A binder at this site faces a mixed chemical problem: it must cover nonpolar side chains on helices, strands and loops while accommodating the positively charged arginines among them. The target is a microcin J25-processing protein McjB C-terminal domain-containing protein from Frankiaceae, and the binder is a 121-residue nanobody.

Target sequence: MVAVPVVAVARGLTRLPPRRLRRVMEMLAAGTRPAGYGQTLAAMEAVTAVSRTCRGQAGCLPRAVATALFCRVSGRWPTWRTGVRVAGSFAAHAWVEADGLTVGESFPPDAFRPVITVRSRPRGRVRSR

Starting nanobody: EVQLVESGGGVVQPGGSLRLSCAASGFTFDDYLMSWVRQAPGKGPEWVSSILSDDDDALYADSVKGRFTISRDNSKNTLYLQMNSLRPEDTALYYCARDDYFNFGFSLEVSSQGTLVTVSS

Backbone model:
Amino acid sequence: MVAVPVVAVARGLTRLPPRRLRRVMEMLAAGTRPAGYGQTLAAMEAVTAVSRTCRGQAGCLPRAVATALFCRVSGRWPTWRTGVRVAGSFAAHAWVEADGLTVGESFPPDAFRPVITVRSRPRGRVRSR
Amino acid sequence: EVQLVESGGGVVQPGGSLRLSCAASGFTFDDYLMSWVRQAPGKGPEWVSSILSDDDDALYADSVKGRFTISRDNSKNTLYLQMNSLRPEDTALYYCARDDYFNFGFSLEVSSQGTLVTVSS
């Protein structure tokens, strides 16, 4: 089952500090095409099916990383983001987007301001951020 | 052990300026997103600003945009908040925070104390 090794790799990656995790995710997004909403949702369901850690709000980072990695296996990449809540109590969150929509999250679209964004990068482009 | 120590708070008149500092130790400062969070009396924490690597990655709450500037000096393991055009509603206890989203999507690797900013005439 592809989801099990993907979750294992994602759990290892989530131990990295944010700057290094951003660099790794940027490298993984290189040479990919965007993942569609349905594919990304199926990937998220697959990783949450095999990992209790990826379920719930406390697992947002490993879930988002694992979902992106799952899509990467087939050469696809959802937009991967981390951000901060700008209204109400302070919170940080990690999530994925596809087709301009957040995937598998219950928060409204404007709940978080993105701080890190890693989009798919087709061959022949270089990200400078 | 992670330590964050804020300084630079004080009492200032409306329209004044202060520069807050946050000295960091116990971790590789360069690798982490750093944030300022404030808490006014009787209110919950409010995100103020975050910076990942340099000024191009800086973000601000709408209430402080154009007045506050976040910066960091990685050679000194220090985070800064330059606060200009201060208003009475900026009165709060200011904390720096290391964004460690491993902690349930909410990073409070913060100092135990913060630094108090009081804006009053």

All structures and binding effects described here are computed predictions, with none measured at the bench. Numbering runs sequentially along each chain instead of following an antibody scheme. Mutations are always in the binder, and each variant is made from the best design so far, called the parent.

## Variant 1: F104Y and G105F

Binder F104 rests on target A58, and G105 grazes target A91. Do F104Y and G105F make a better binder than the parent?

No, the two are predicted to be on par. Neither new side chain can be placed reliably, so why the added bulk is tolerated is unclear. The starting design remains the parent.

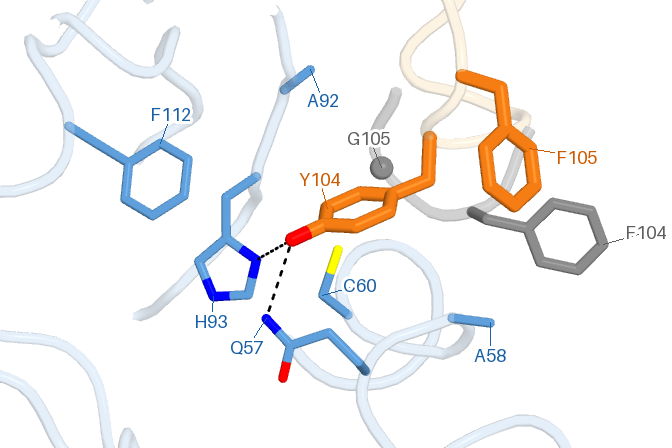
F104Y and G105F near target A58, A92 and H93, with old side chains gray, new ones orange and target residues blue. These views use one predicted model apiece and draw its polar contacts as dashes; the text counts only contacts that most of the models share.

## Variant 2: Y32W and S107W

Binder Y32 lies against target P17 and P18, while S107 has no steady partner. Is there any binding penalty from Y32W with S107W?

None is predicted, and no bonus either. W32 keeps only target P18, and W107 brushes target F90. The larger rings apparently add little useful packing, and the parent stays.

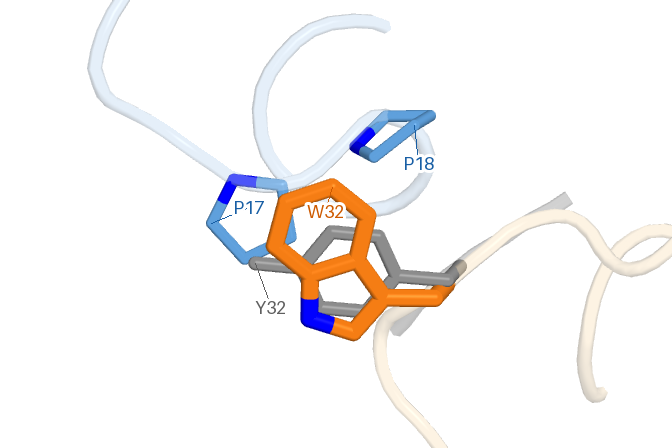
Y32W beside target P17 and P18.

## Variant 3: L52D and F102L

Binder L52 contacts target R22 and I116, and F102 contacts target T14, R15 and L61. Should L52D with F102L leave binding intact, or change it?

Predicted binding changes for the worse, and the pose is uncertain. A carboxylate beside nonpolar target I116 could be costly, as could losing the aromatic ring, but the effects cannot be separated.

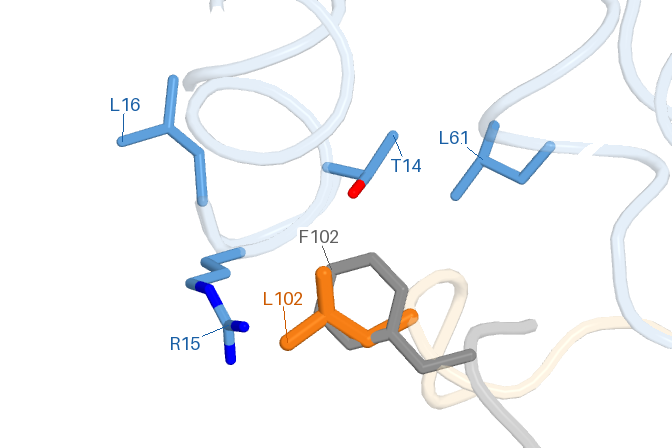
F102L with target T14, R15, L16 and L61.

## Variant 4: D99G and F106E

Binder D99 lightly touches target P18, V84 and A92, while F106 sits against target A91. Do D99G and F106E render the binder less effective?

No, it is predicted to be more effective, and this variant becomes the parent. G99 only grazes target P18, and E106 target F90. Elsewhere, binder P45 gains a backbone hydrogen bond with target G88 and packing on S89. Binder Y101 reaches target A92, while F102 loses its packing on target L61. The benefit may therefore come indirectly, from how the nanobody settles.

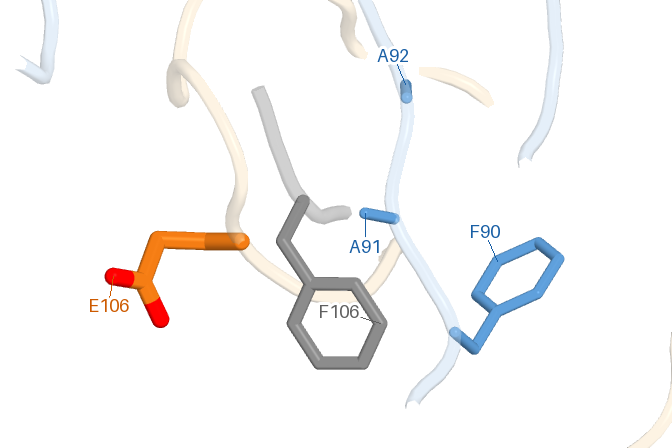
F106E beside target F90, A91 and A92.

## Variant 5: S107N and L108Y

In the new parent, S107 hydrogen-bonds to the backbone of target F90, and L108 has no stable contact. Would a variant with S107N and L108Y bind less well?

No, it is expected to bind about as well. N107 loses the hydrogen bond while Y108 meets target F90 and A92, possibly an even trade. Neither is kept.

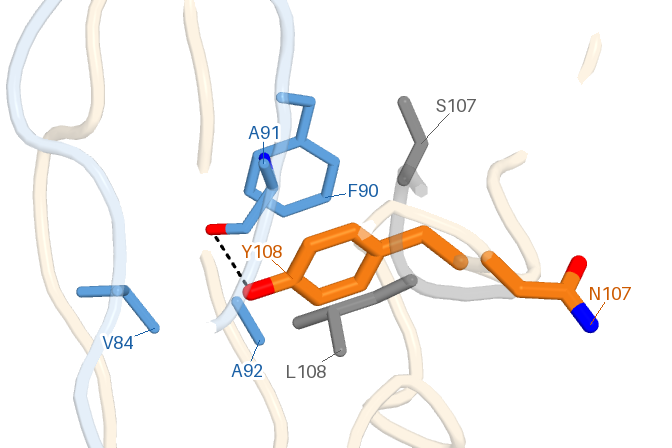
S107N and L108Y near target F90 and A92.

## Variant 6: D57Y

Binder D57 forms a salt bridge with target R22. Is the D57Y version a better binder?

No, it is predicted to be far poorer, with no dependable pose. Tyrosine cannot replace aspartate's negative charge, which suggests that this parent relies on the pairing with arginine.

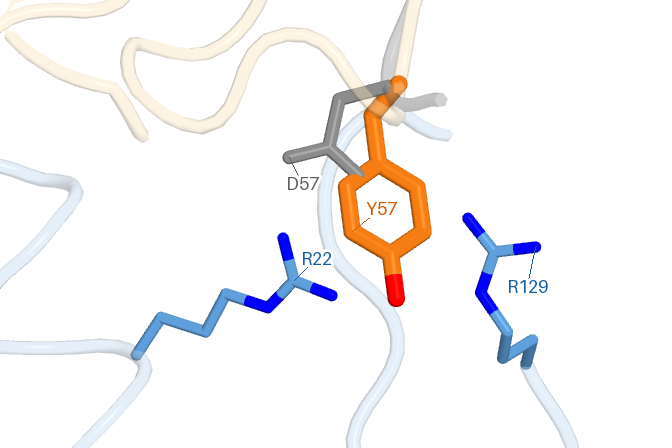
D57Y laid onto the parent's pose, with target R22 and R129.

## Variant 7: F104Y and G105R

Binder F104 now contacts target A58, C60 and H93, and G105 skims target A91 and A92. Do F104Y and G105R carry a binding penalty?

The prediction shows neither penalty nor bonus. Y104 packs against target A91 and A92 instead, and R105 finds no steady partner. The ring seems to exchange one patch for a comparable one, and the parent stays.

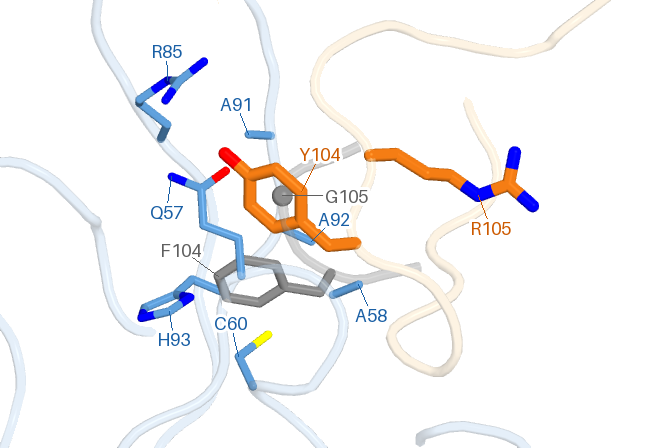
F104Y and G105R among target A58, C60, A91, A92 and H93.

## Variant 8: D31I and L52Y

Binder D31 forms salt bridges with target R19 and R20, packs against P17 and R20, and shares a backbone hydrogen bond with R19. Binder L52 contacts target R19, R22 and I116. Should binding survive D31I with L52Y unchanged?

No, modelled binding becomes far worse, and neither residue can be positioned confidently. Lost charge pairing or crowding by the tyrosine could be responsible.

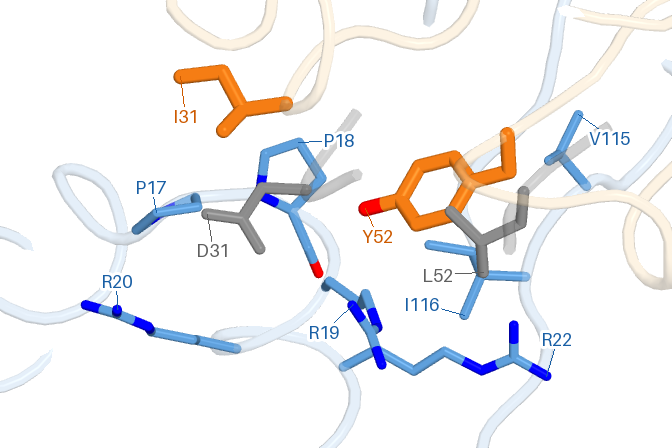
D31I and L52Y with target R19, R20, R22 and I116.

## Variant 9: Y101F and G105R

Binder Y101 nestles among target P18, L61, T82 and A92, while G105 brushes target A91 and A92. Do Y101F and G105R make binding less effective?

No, it is computed to be equally effective, and neither is adopted. F101 trades target L61 for I116, and R105 again lacks a partner. The ring appears to matter more than its hydroxyl in this parent.

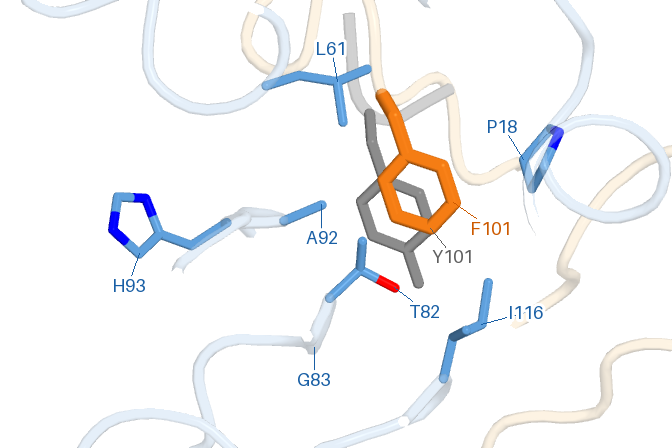
Y101F among target P18, L61, T82, A92 and I116.

## Variant 10: D57I and G105V

Binder D57 pairs with target R22, and G105 lies lightly against target A91 and A92. Would a variant with D57I and G105V bind less well?

Yes, far less well by prediction, and its pose is unresolved. Removing the charge is the likelier cause, given D57Y, although the branched valine may contribute.

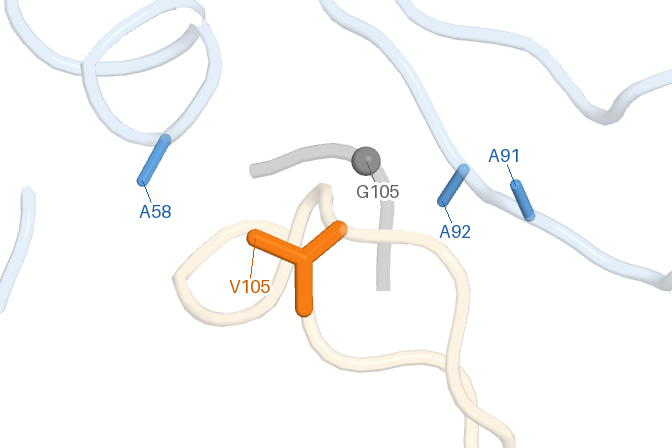
G105V near target A58, A91 and A92.

## Variant 11: L59M and G105M

Binder L59 rests on target V115, while G105 just reaches target A91 and A92. Do L59M and G105M give a better binder?

No, the prediction is a poorer one, without a reliable pose. Flexible methionine may fit the target valine less snugly than leucine does, but neither mutation is tested alone.

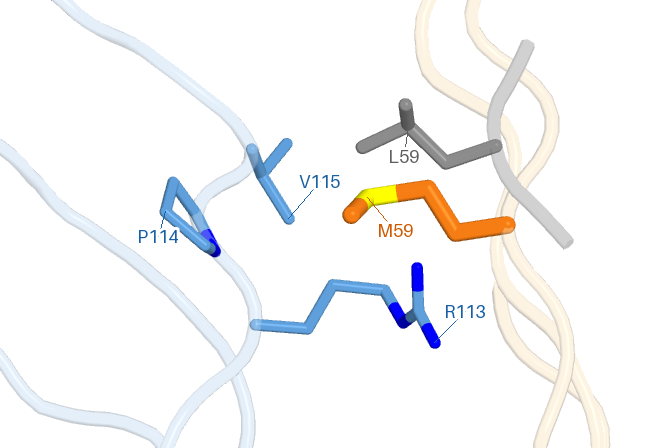
L59M beside target R113, P114 and V115.

## Variant 12: D31L and Y101F

Binder D31 engages target P17, R19 and R20, and Y101 contacts target P18, L61, T82 and A92. Any penalty from D31L with Y101F?

None is predicted, nor any gain, so the parent stays. L31 loses the salt bridges but keeps the backbone bond to target R19 and packing on R20. F101 retains target P18, L61 and T82. The charge at binder position 31 thus looks dispensable, which points to L52Y or isoleucine's shape in variant 8.

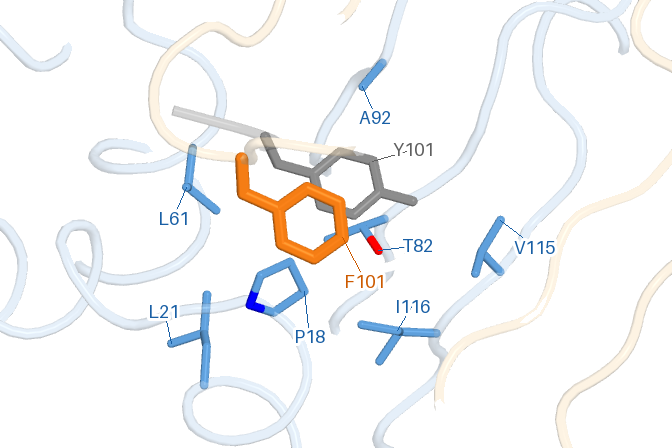
Y101F with target P18, L61, T82 and A92.

## Variant 13: D57Y and F102L

Binder D57 bridges to target R22, and F102 leans on target T14. Should D57Y with F102L preserve binding, or alter it?

They alter predicted binding for the worse, leaving the pose uncertain. This fits the other replacements of D57, although the share due to F102L is unknown.

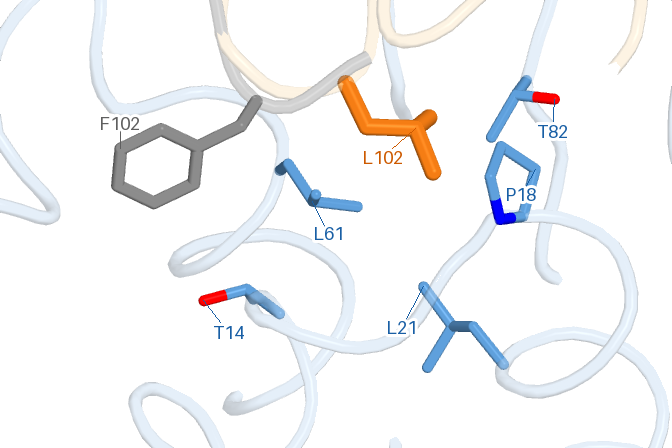
F102L near target T14, P18 and L61.

## Variant 14: Y101F and E106F

Binder Y101 sits among target P18, L61, T82 and A92, while E106 grazes target F90. Do Y101F and E106F leave the binder less effective?

No, it is modelled as equally effective, and the parent stays. F106 packs against target V84 and F90, and binder L59 gains target R113. Perhaps offsetting this, F101 loses target L61, binder P45 loses target G88 and S89, and binder F104 loses target H93. Glutamate at position 106 does not appear essential.

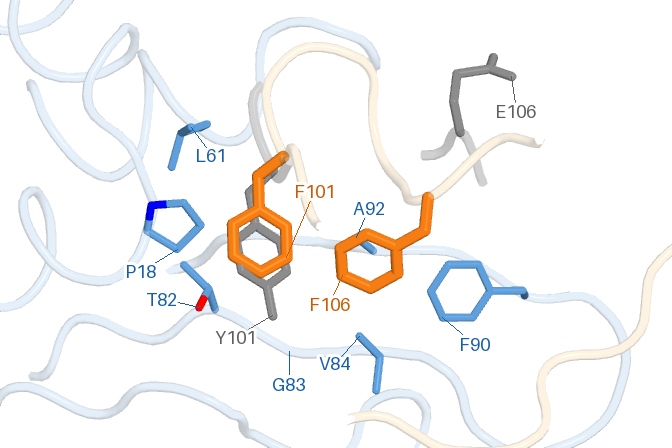
Y101F and E106F with target P18, T82, V84 and F90.

## Variant 15: Y32R

Binder Y32 lays its ring against target P17 and P18. Would the Y32R variant bind less well than the parent?

No, it is predicted to bind far better and becomes the parent. Yet R32 has no steady target contact. Binder S53 gains packing on target R19, while binder D31 loses its backbone bond to that residue. Binder L52 and F104 lose target R22 and H93, respectively. These contacts do not explain so large a gain.

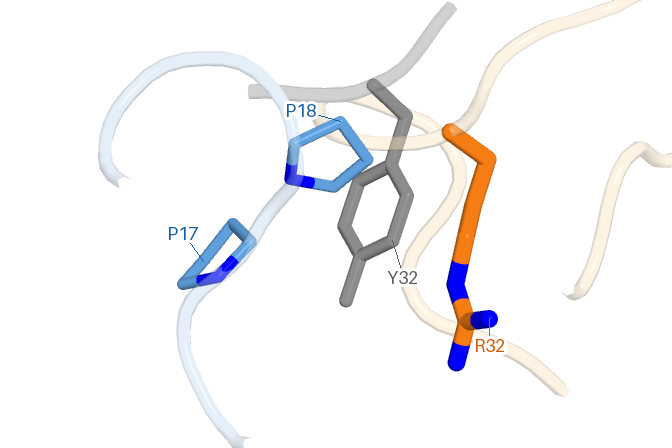
Y32R beside target P17 and P18.

## Variant 16: G99D and F102P

Binder G99 only skims target F90 and A92, as F102 does target T14 and L61. Is the version with G99D and F102P the better binder?

Yes, by a large predicted margin, and both are carried forward. The restored D99 packs against target F90, and P102 against target T14. Binder Y101 gains target P17 but loses T82, and binder F104 gains target L61 and A92. Proline may stiffen the loop in a shape that seats these rings, though its effect is not isolated. The salt bridge from binder D57 to target R22 disappears, so this arrangement apparently manages without it.

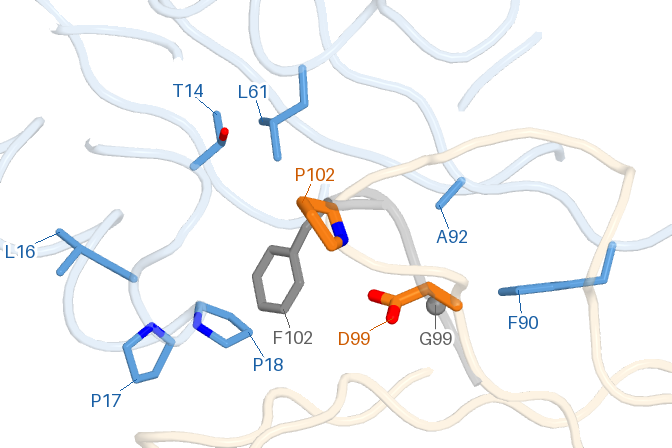
G99D and F102P with target T14, P17, L61 and F90.

## Variant 17: D54Q and E109V

Binder D54 has no consistent partner, and E109 brushes target F90. Is there a binding cost to D54Q with E109V?

No cost is predicted, and no benefit. Neither new residue holds a target contact, although binder D99 gains target A92. Both positions seem peripheral, and the parent stays.

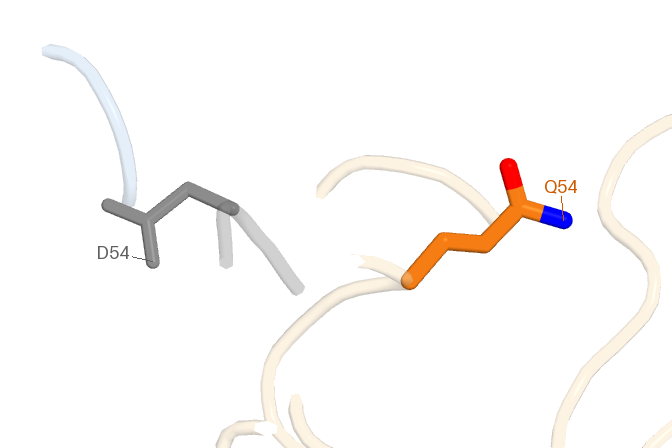
D54Q, with the parent laid onto the new pose and no target residue close enough to draw.

## Variant 18: F104P

Binder F104 is now surrounded by target C60, L61, T82, A92, H93 and A94. Should F104P leave binding intact, or change it?

It changes predicted binding greatly for the worse. P104 makes no steady contact, and the pose shifts. Binder Y101 loses its hydrogen bond to the backbone of target L16 and its packing on P17 and L21, meeting T82 and A92 instead. Binder D57 regains target R22, but that does not compensate. Proline probably cannot fill the space the ring occupied, and it may also distort the loop.

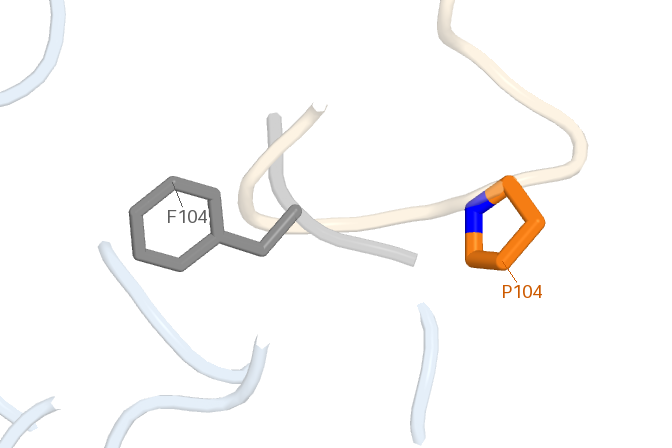
F104P, with the parent laid onto the new pose and no target residue near enough to show.

## The best design and what the target wants

Variant 16 is the best design overall and is predicted to bind far better than the start, with a confidently modelled interface. It carries Y32R, F102P and F106E, with position 99 back to aspartate.

Final nanobody: EVQLVESGGGVVQPGGSLRLSCAASGFTFDDRLMSWVRQAPGKGPEWVSSILSDDDDALYADSVKGRFTISRDNSKNTLYLQMNSLRPEDTALYYCARDDYPNFGESLEVSSQGTLVTVSS

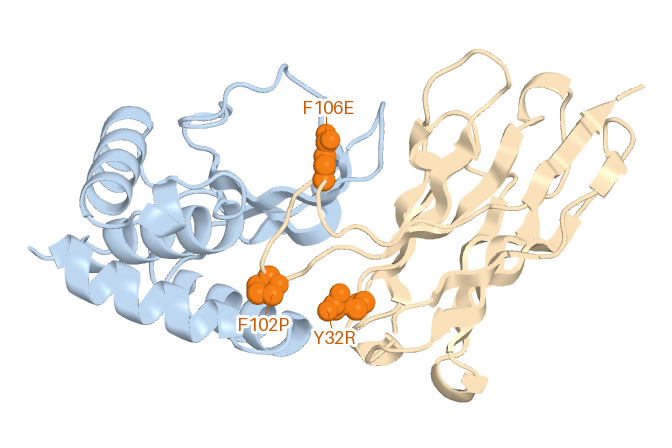
The final complex, with the target pale blue, the binder pale orange and side chains that differ from the start as orange spheres.

The predictions favor aromatic rings at binder positions 101 and 104. Y101 lies against target L16, P17, P18, L21 and L61, while F104 fills the patch around target C60, T82 and H93. They also favor arginine at 32, for reasons the contacts leave open, and proline at 102 together with aspartate at 99.

A broad, mostly nonpolar surface supports these rings. Binder L33, L52 and L59 cover target V115; binder S35, V37, A97 and D99 surround target F90; and binder W47 lies on target V84, V86 and R113. Backbone hydrogen bonds join binder P45 and W47 to target G88 and V86. Binder D31 and E106 pair with target R19 and R85, although both acids were replaceable in an earlier parent.

The predictions argue against proline at 104 and, at least while it pairs with target R22, against replacing D57. Charge or bulk at 52, leucine at 102 and methionine at 59 also call for caution, though that evidence comes only from paired mutations.